The surface this binder covers on PrrA, a transcriptional regulatory protein from Limnohabitans sp. 103DPR2, is formed by two helices and the loop and strand that lie between them. It combines a patch of nonpolar side chains with exposed backbone and several charged residues. The binder is an 84-residue minibinder that meets this surface with its second and third helices. All structures and outcomes described here are computed predictions, and none is an experimental measurement.

The target sequence, which may be a single domain of the protein: MGLQLISLPIKMSKPFRISILTNDLARTDLELSHLREQGYIVETYQAVGNLQLAQPLPDLFIIDTTSLDQFNLVTQIRHLSPHVGVLVTIPLTNQEGRVQAFLAGADNYLVRPYEVEELLAIVGSLKRRLGWVN

The starting binder: GEAALRRLVRRARRDFNRLMGEDPTVDDLRDLALDLRDEFDELEAENAGNPELRKKIRKAKKRRIELHLKGISEVKARAKARRQ

The predicted pose of the binder on its target:
């Protein structure tokens, strides 16, 4: 008797999990919808000072804050895992933000304001760099 | 030590210049910058007992990352010009 009679599932690929850390939950509503449309599992958290994460870790963090502590969050994430993806959004007014993001451990950045299509393209690129295979 | 830092910086410069001459993508430059960041971090960890050298390593890392970001801007400009 073979396994072909067992209606196992269809959940053969693991979903790609994204955690968005933000200081403005309303700002992320549209991005959340578009990311979910791509098939990602997306959870959004209010960013408050120190990073408090329940396990398991996501595959990618998106750091969407406007405060100086955003790079501190990147550093904290890197201490938790050298392998998790980290994307930081950076206000256009922070001219050193790109360098700061990379030095803190981010894998890429988005300069605000950005188009949703740019977000989706960068997430896809990071998913490929992480070696994610469906 | 300091000799390892000088070797890393020389290689980093050569690799960046070669890549810029090979019509790179933004992703190519980002990946090179990330790999280089890891190499600087590793060198810094290897020199835990030498705070002055660690400071030099961090400064060199920052300078190299700045140059890669300028390279990315240049690659984007080349791509835009080709669409014209």
């Amino acid at each position: 008797m073979g396994l072909q009679l067992i209606s196992l599932p269809i959940k053969m690929s693991k979903p790609f999990r994204i955690s968005i850390l933000t200081n403005d939950l309303a700002r992320t509503d549209l991005e959340l919808s578009h990311l979910r449309e791509q098939g990602y599992i997306v959870e959004t958290y209010q960013a408050v000072g120190n990073l408090q994460l329940a396990q398991p870790l996501p595959d990618l963090f998106i750091i969407d804050t406007t405060s100086l502590d955003q790079f501190n969050l990147v550093t904290q994430i890197r201490h938790l895992s050298p392998h998790v993806g980290v994307l930081v959004t950076i206000p256009l007014t922070n001219q050193e933000g790109r360098v700061q993001a990379f030095l803190a451990g981010a894998d890429n950045y988005l300069v605000r304001p950005y188009e949703v299509e740019e977000l989706l393209a960068i997430v896809g690129s990071l998913k490929r760099r992480l070696g994610w295979v469906n | 030590g300091e000799a390892a830092l000088r070797r890393l910086v020389r290689r980093a410069r050569r690799d960046f210049n070669r890549l810029m001459g090979e019509d790179p993508t933004v992703d190519d430059l980002r990946d090179l910058a990330l790999d280089l960041r890891d190499e600087f971090d590793e060198l810094e960890a290897e020199n835990a007992g030498n705070p002055e050298l660690r400071k030099k390593i961090r400064k060199a890392k920052k300078r190299r990352i700045e140059l890669h970001l300028k390279g990315i801007s240049e690659v984007k400009a080349r791509a835009k010009a080709r669409r014209q």

Each candidate carries one mutation and is compared with the parent, meaning the best design at that point.

Under p.Arg37Ala, the interface with the target is predicted to become much weaker. In the parent, Arg37 on binder helix 2 hydrogen-bonds to the backbone of target Phe102 and Ala106 and rests against Gly105. Alanine has neither the reach nor the side-chain donors for this, which probably explains why the candidate has no reliable bound position.

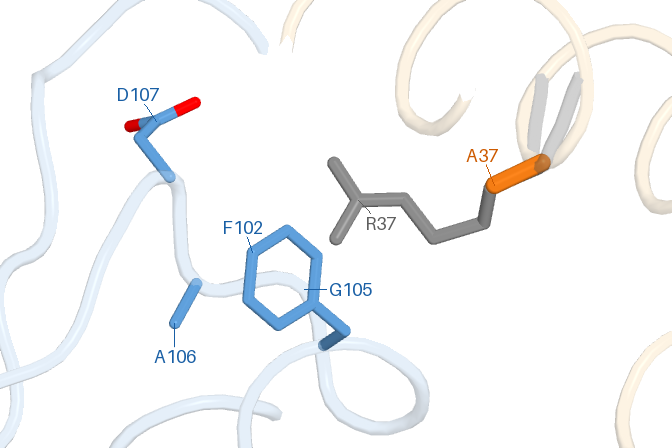
The p.Arg37Ala candidate is laid onto the parent's pose, with the old side chain gray, the new one orange, and target Phe102, Gly105, Ala106 and Asp107 blue. Dashes in these pictures mark polar contacts in a single prediction; the text counts only contacts that most of the models share.

The predicted binding verdict on p.Glu66Phe is a large loss. Glu66, on binder helix 3, sits near the like-charged target Glu96, so removing its charge might seem helpful. Yet the candidate cannot be placed on the target with confidence, perhaps because the rigid ring is too bulky here.

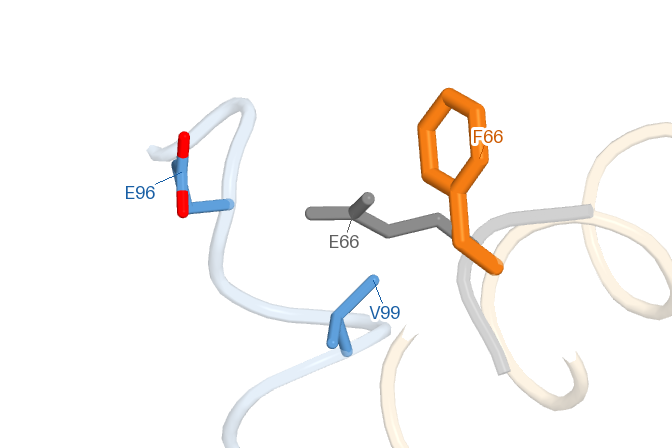
Binder p.Glu66Phe is shown with target Glu96 and Val99.

With p.Lys62Val, the binder is expected to hold the target far more loosely. Lys62 on binder helix 3 lies against target Leu103, and with valine no dependable complex emerges. The long hydrocarbon stem of lysine may supply a nonpolar contact that the short, branched valine cannot reach.

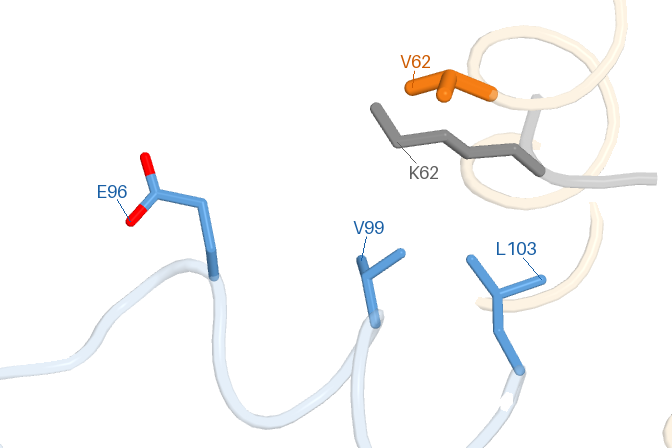
Binder p.Lys62Val is shown with target Glu96, Val99 and Leu103.

When p.Leu69Trp is introduced, the modelled complex is much weaker. Leu69 on binder helix 3 nestles among target Arg98, Val99 and Tyr109, whereas the tryptophan candidate has no clear placement. Both residues are hydrophobic, so the likely problem is fitting a large indole into a space that suits leucine.

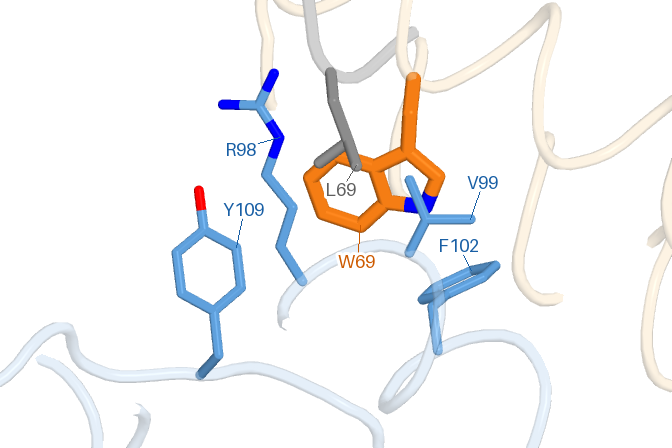
Binder p.Leu69Trp is shown with target Arg98, Val99, Phe102 and Tyr109.

For p.Leu34Val, predicted affinity is diminished relative to the parent. Leu34 on binder helix 2 touches target Phe102, Asp107 and Arg129, and with valine the bound arrangement becomes uncertain. Valine is shorter and branches next to the backbone, so it may span this site poorly while also being less favorable in a helix.

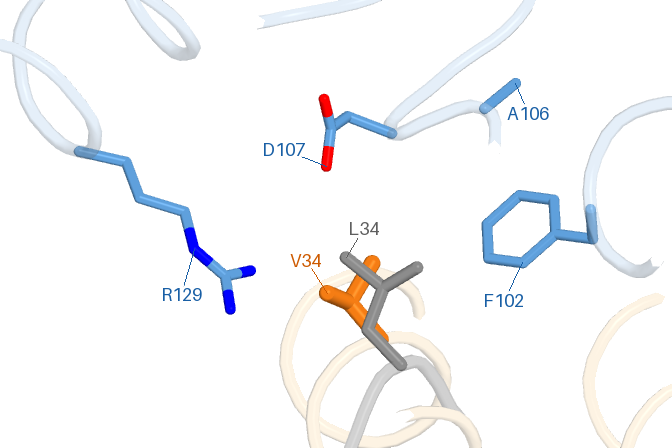
Binder p.Leu34Val is shown with target Phe102, Ala106, Asp107 and Arg129.

Under p.Arg37Asp, the computed interface becomes far weaker. The parent's hydrogen bonds to the backbone of target Phe102 and Ala106 give way to a model with no settled binding mode. Aspartate cannot donate hydrogen bonds to carbonyl oxygens, and its charge may also be unwelcome near target Asp107.

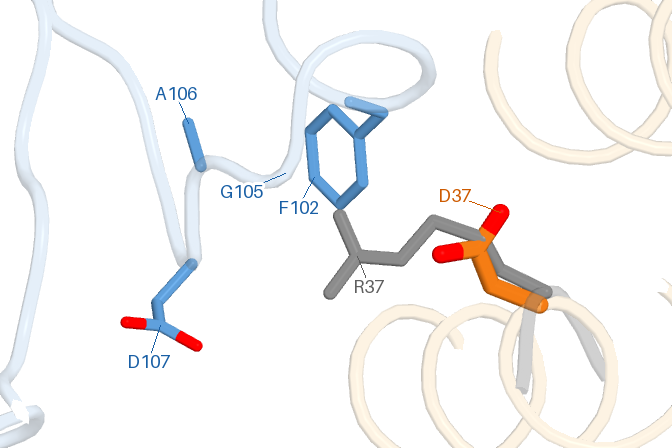
The p.Arg37Asp candidate is laid onto the parent's pose beside target Phe102, Gly105, Ala106 and Asp107.

The verdict on p.Arg37Ser is that predicted binding worsens greatly. Where arginine reaches the backbone of target Phe102 and Ala106, serine leaves the binder without a trustworthy placement. Its hydroxyl can donate a hydrogen bond, but presumably lies too far from the target to do so.

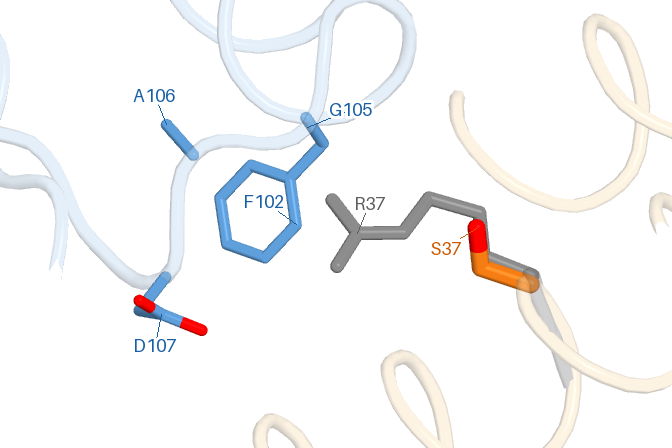
The p.Arg37Ser candidate is laid onto the parent's pose beside target Phe102, Gly105, Ala106 and Asp107.

With p.Ser73Asp, the binder is predicted to grip the target more tightly. Ser73 on binder helix 3 has no consistent partner, while aspartate forms a salt bridge with target Arg98. The gain plausibly comes from adding a charge pair beside the patch that binder Leu69 occupies. This candidate becomes the parent.

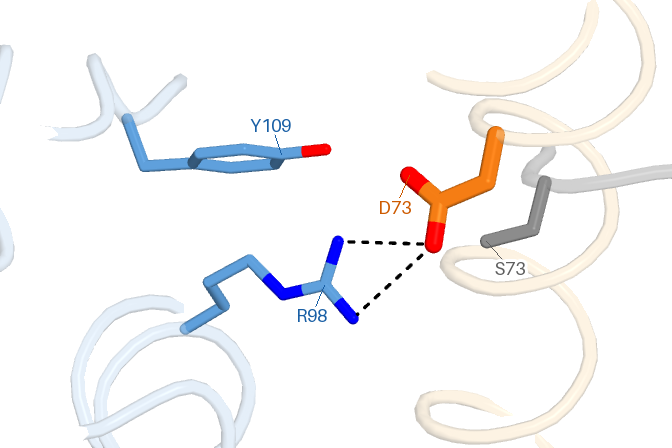
Binder p.Ser73Asp is shown with target Arg98 and Tyr109.

When p.Arg30Met is introduced, the predicted complex is much tighter. Arg30 on binder helix 2 contacts target Asn108 and hydrogen-bonds to Ser125, but it also brings a positive charge close to target Arg129. Methionine gives up the hydrogen bond and lies against target Phe102, Asn108 and Tyr109. Relief of repulsion and better nonpolar contact probably both contribute. The mutation is carried forward alongside Asp73.

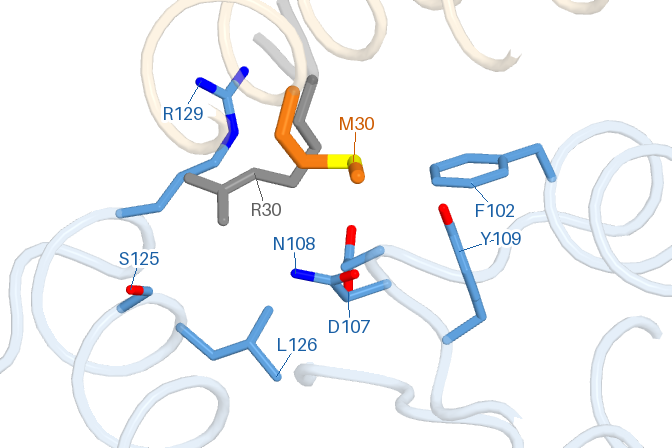
Binder p.Arg30Met is shown with target Phe102, Asp107, Asn108, Tyr109, Ser125, Leu126 and Arg129.

For p.Ala79Arg, computed affinity stays about level with the parent. Neither side chain at this position on binder helix 3 makes a lasting contact with the target, so the added charge seems to have nothing to act on. The parent keeps Ala79.

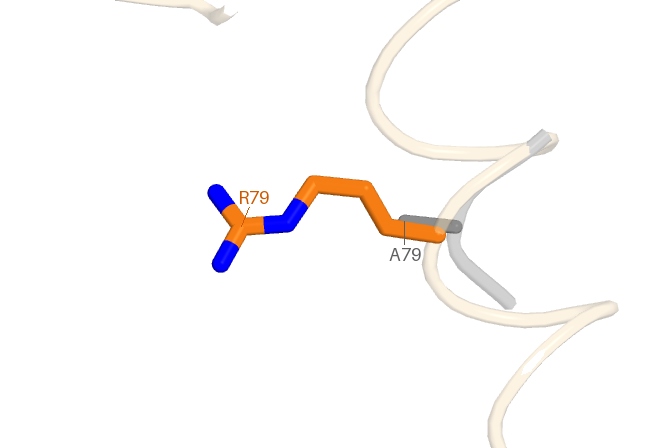
Binder p.Ala79Arg is shown with no target residue near enough to draw.

Under p.Arg37His, the interface is expected to become much weaker. In this parent, binder Arg37 hydrogen-bonds to the backbone of target Phe102 and Ala106 and leans on Phe102 and Gly105. The histidine candidate has no convincing bound position. Like alanine, aspartate and serine, histidine probably lacks the length and the array of donors needed to engage this backbone.

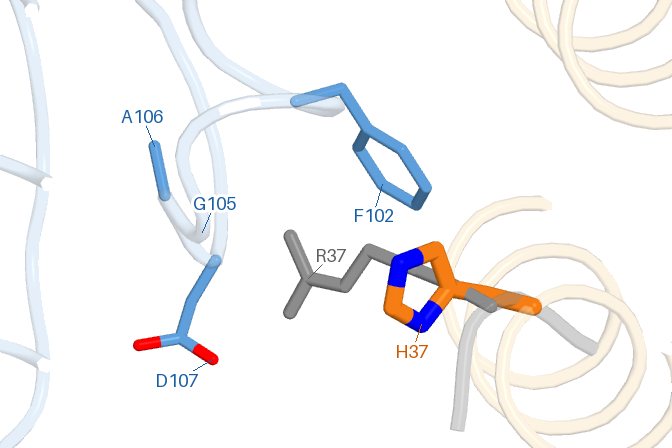
Binder p.Arg37His is shown with target Phe102, Gly105, Ala106 and Asp107.

The verdict on p.Ile65Val is that predicted binding holds roughly steady. Ile65 on binder helix 3 touches target Phe102, and valine touches both Val99 and Phe102. The slightly smaller branched side chain appears to serve this nonpolar patch about equally well, and Ile65 stays.

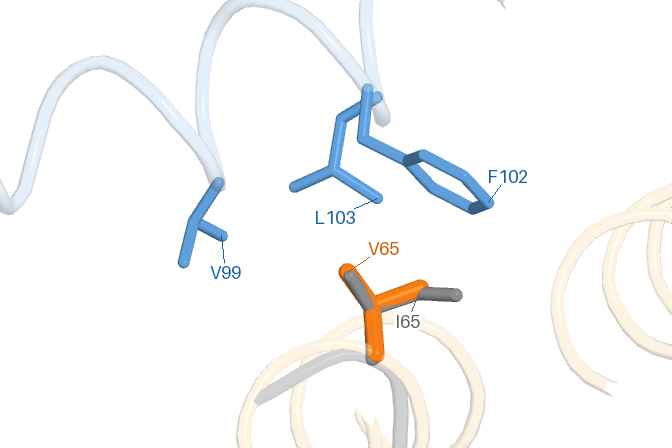
Binder p.Ile65Val is shown with target Val99, Phe102 and Leu103.

With p.Ala33Leu, the binder is modelled as binding more tightly. Ala33 on binder helix 2 makes no regular contact, whereas leucine reaches target Phe102. Elsewhere, binder Asp31 gains a salt bridge with target Arg128, and binder Ile65 gains contact with target Val99. Leucine may both cover more of the aromatic ring and subtly adjust how the helices sit. It joins Met30 and Asp73 in the new parent.

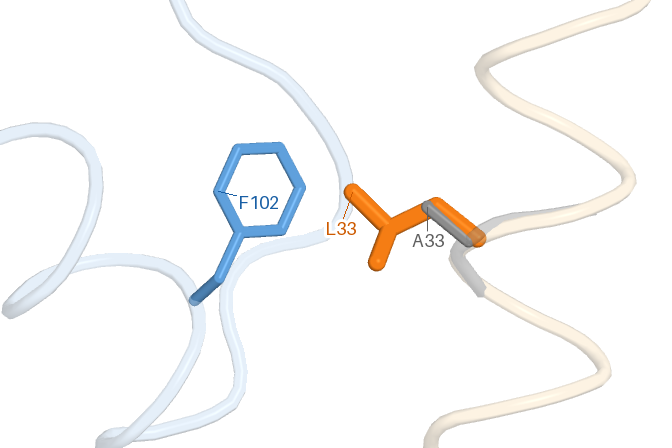
Binder p.Ala33Leu is shown with target Phe102.

When p.Leu34Asp is introduced, the computed complex is far weaker. Leucine's packing against target Phe102, Asp107 and Arg129 is replaced by a salt bridge with Arg129 and a close approach to the like-charged Asp107. Binder Arg37 also loses its salt bridge with target Asp107 and its contact with Gly105, though it gains contact with Phe102. Repulsion, lost packing and the disturbance to Arg37 seem to outweigh the new charge pair.

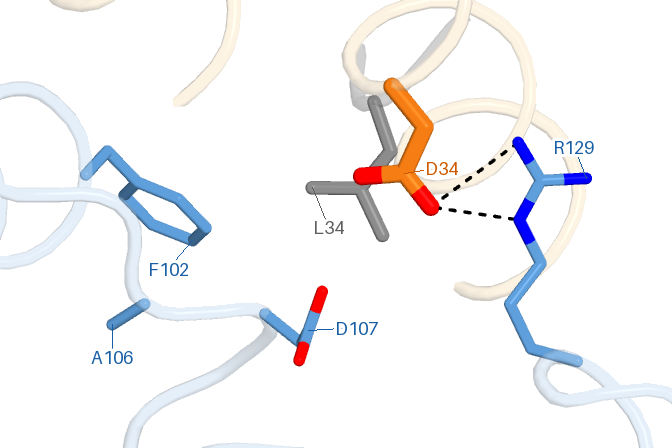
Binder p.Leu34Asp is shown with target Phe102, Ala106, Asp107 and Arg129.

For p.Glu66Ile, the parent's predicted affinity is essentially retained. Glutamate here rests against target Val99, and isoleucine does the same, so the charge appears dispensable. That fits the idea that phenylalanine suffers from its bulk, although it is tested in a different parent. The binder keeps Glu66.

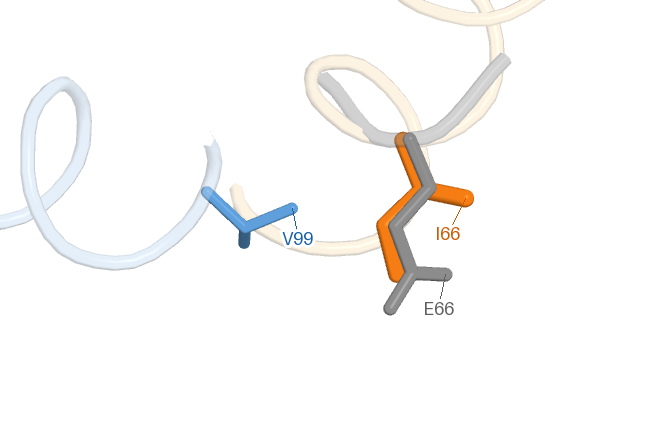
Binder p.Glu66Ile is shown with target Val99.

Under p.Asp27Asn, the modelled interface becomes neither appreciably stronger nor weaker. Asp27 on binder helix 2 hydrogen-bonds to target Ser125 and forms a salt bridge with Arg128, and asparagine keeps only the hydrogen bond. The bridge may matter little because binder Asp31 also pairs with target Arg128. Asp27 remains in the parent.

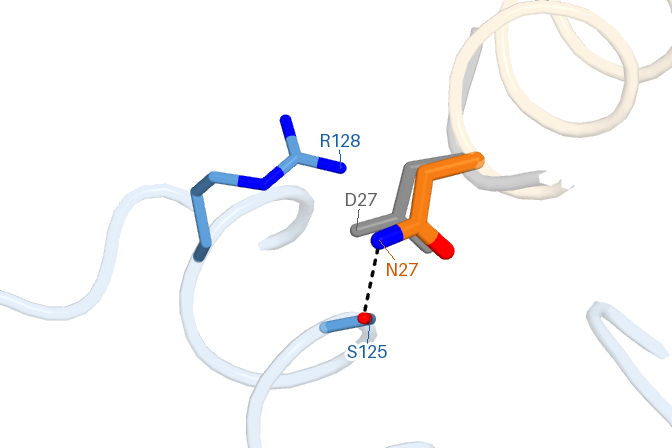
Binder p.Asp27Asn is shown with target Ser125 and Arg128.

The binding verdict on p.Leu34Asn is little predicted change. Asparagine loses leucine's contact with target Phe102, but stays against Asp107 and Arg129 and adds a hydrogen bond to the Asp107 backbone, which may compensate. Since asparagine closely resembles aspartate in shape, the contrast between them points to charge as aspartate's main problem. The binder retains Leu34.

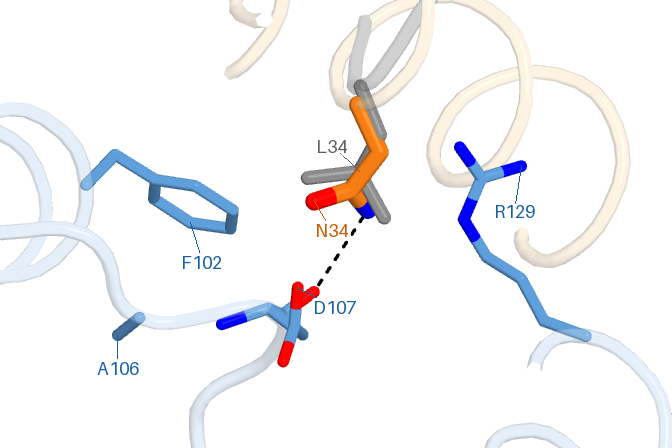
Binder p.Leu34Asn is shown with target Phe102, Ala106, Asp107 and Arg129.

With p.Leu34Phe, the binder is predicted to hold the target much more loosely. The ring contacts target Phe102, Asp107 and Arg129 just as leucine does, but the salt bridges from binder Asp31 to target Arg128 and from binder Asp35 to target Arg129 disappear. The larger side chain may push these neighboring pairs apart, and the mutation is not kept.

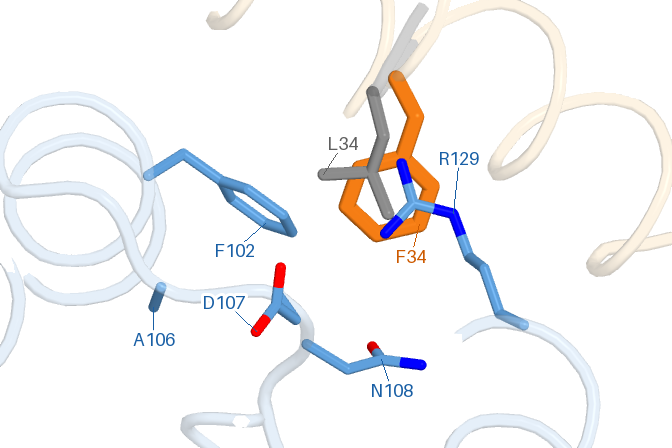
Binder p.Leu34Phe is shown with target Phe102, Ala106, Asp107, Asn108 and Arg129.

The best design overall combines p.Arg30Met, p.Ala33Leu and p.Ser73Asp. It is predicted to bind far better than the starting binder, and its interface is modelled with confidence.

Its sequence: GEAALRRLVRRARRDFNRLMGEDPTVDDLMDLLLDLRDEFDELEAENAGNPELRKKIRKAKKRRIELHLKGIDEVKARAKARRQ

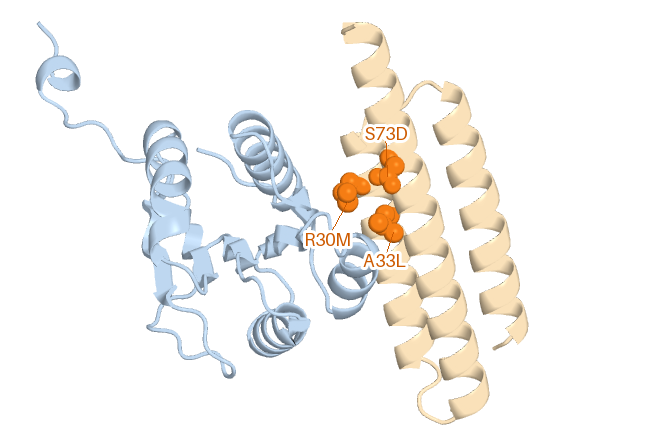
The whole final complex is shown with the target pale blue, the binder pale orange, and the changed binder side chains Met30, Leu33 and Asp73 as orange spheres.

The predictions favor a binder that surrounds target Phe102 and neighboring Val99 and Leu103 with medium-sized, mostly nonpolar side chains. On binder helix 2, that means Met30, which brings the largest predicted gain, together with Leu33 and Leu34. Position 34 seems to need a neutral residue of roughly leucine's shape, since asparagine serves about as well while valine, aspartate and phenylalanine do not. On binder helix 3, the models favor the long Lys62, isoleucine or valine at 65, and Leu69, with either glutamate or isoleucine accepted at 66.

Around this center, the predictions favor keeping binder Arg37 against the backbone of target Phe102 and Ala106, as every replacement tried is very costly. They also favor acidic residues facing the target's arginines. Binder Asp73 improves predicted binding opposite target Arg98, and binder Asp31 and Asp35 pair with target Arg128 and Arg129, although neither is tested on its own. Charge appears optional at binder positions 27 and 79. The choices to avoid in the binder, according to the models, are arginine at 30 beside target Arg129, aspartate at 34 beside target Asp107, valine at 34 or 62, shorter side chains at 37, and bulky aromatic rings at 34, 66 or 69.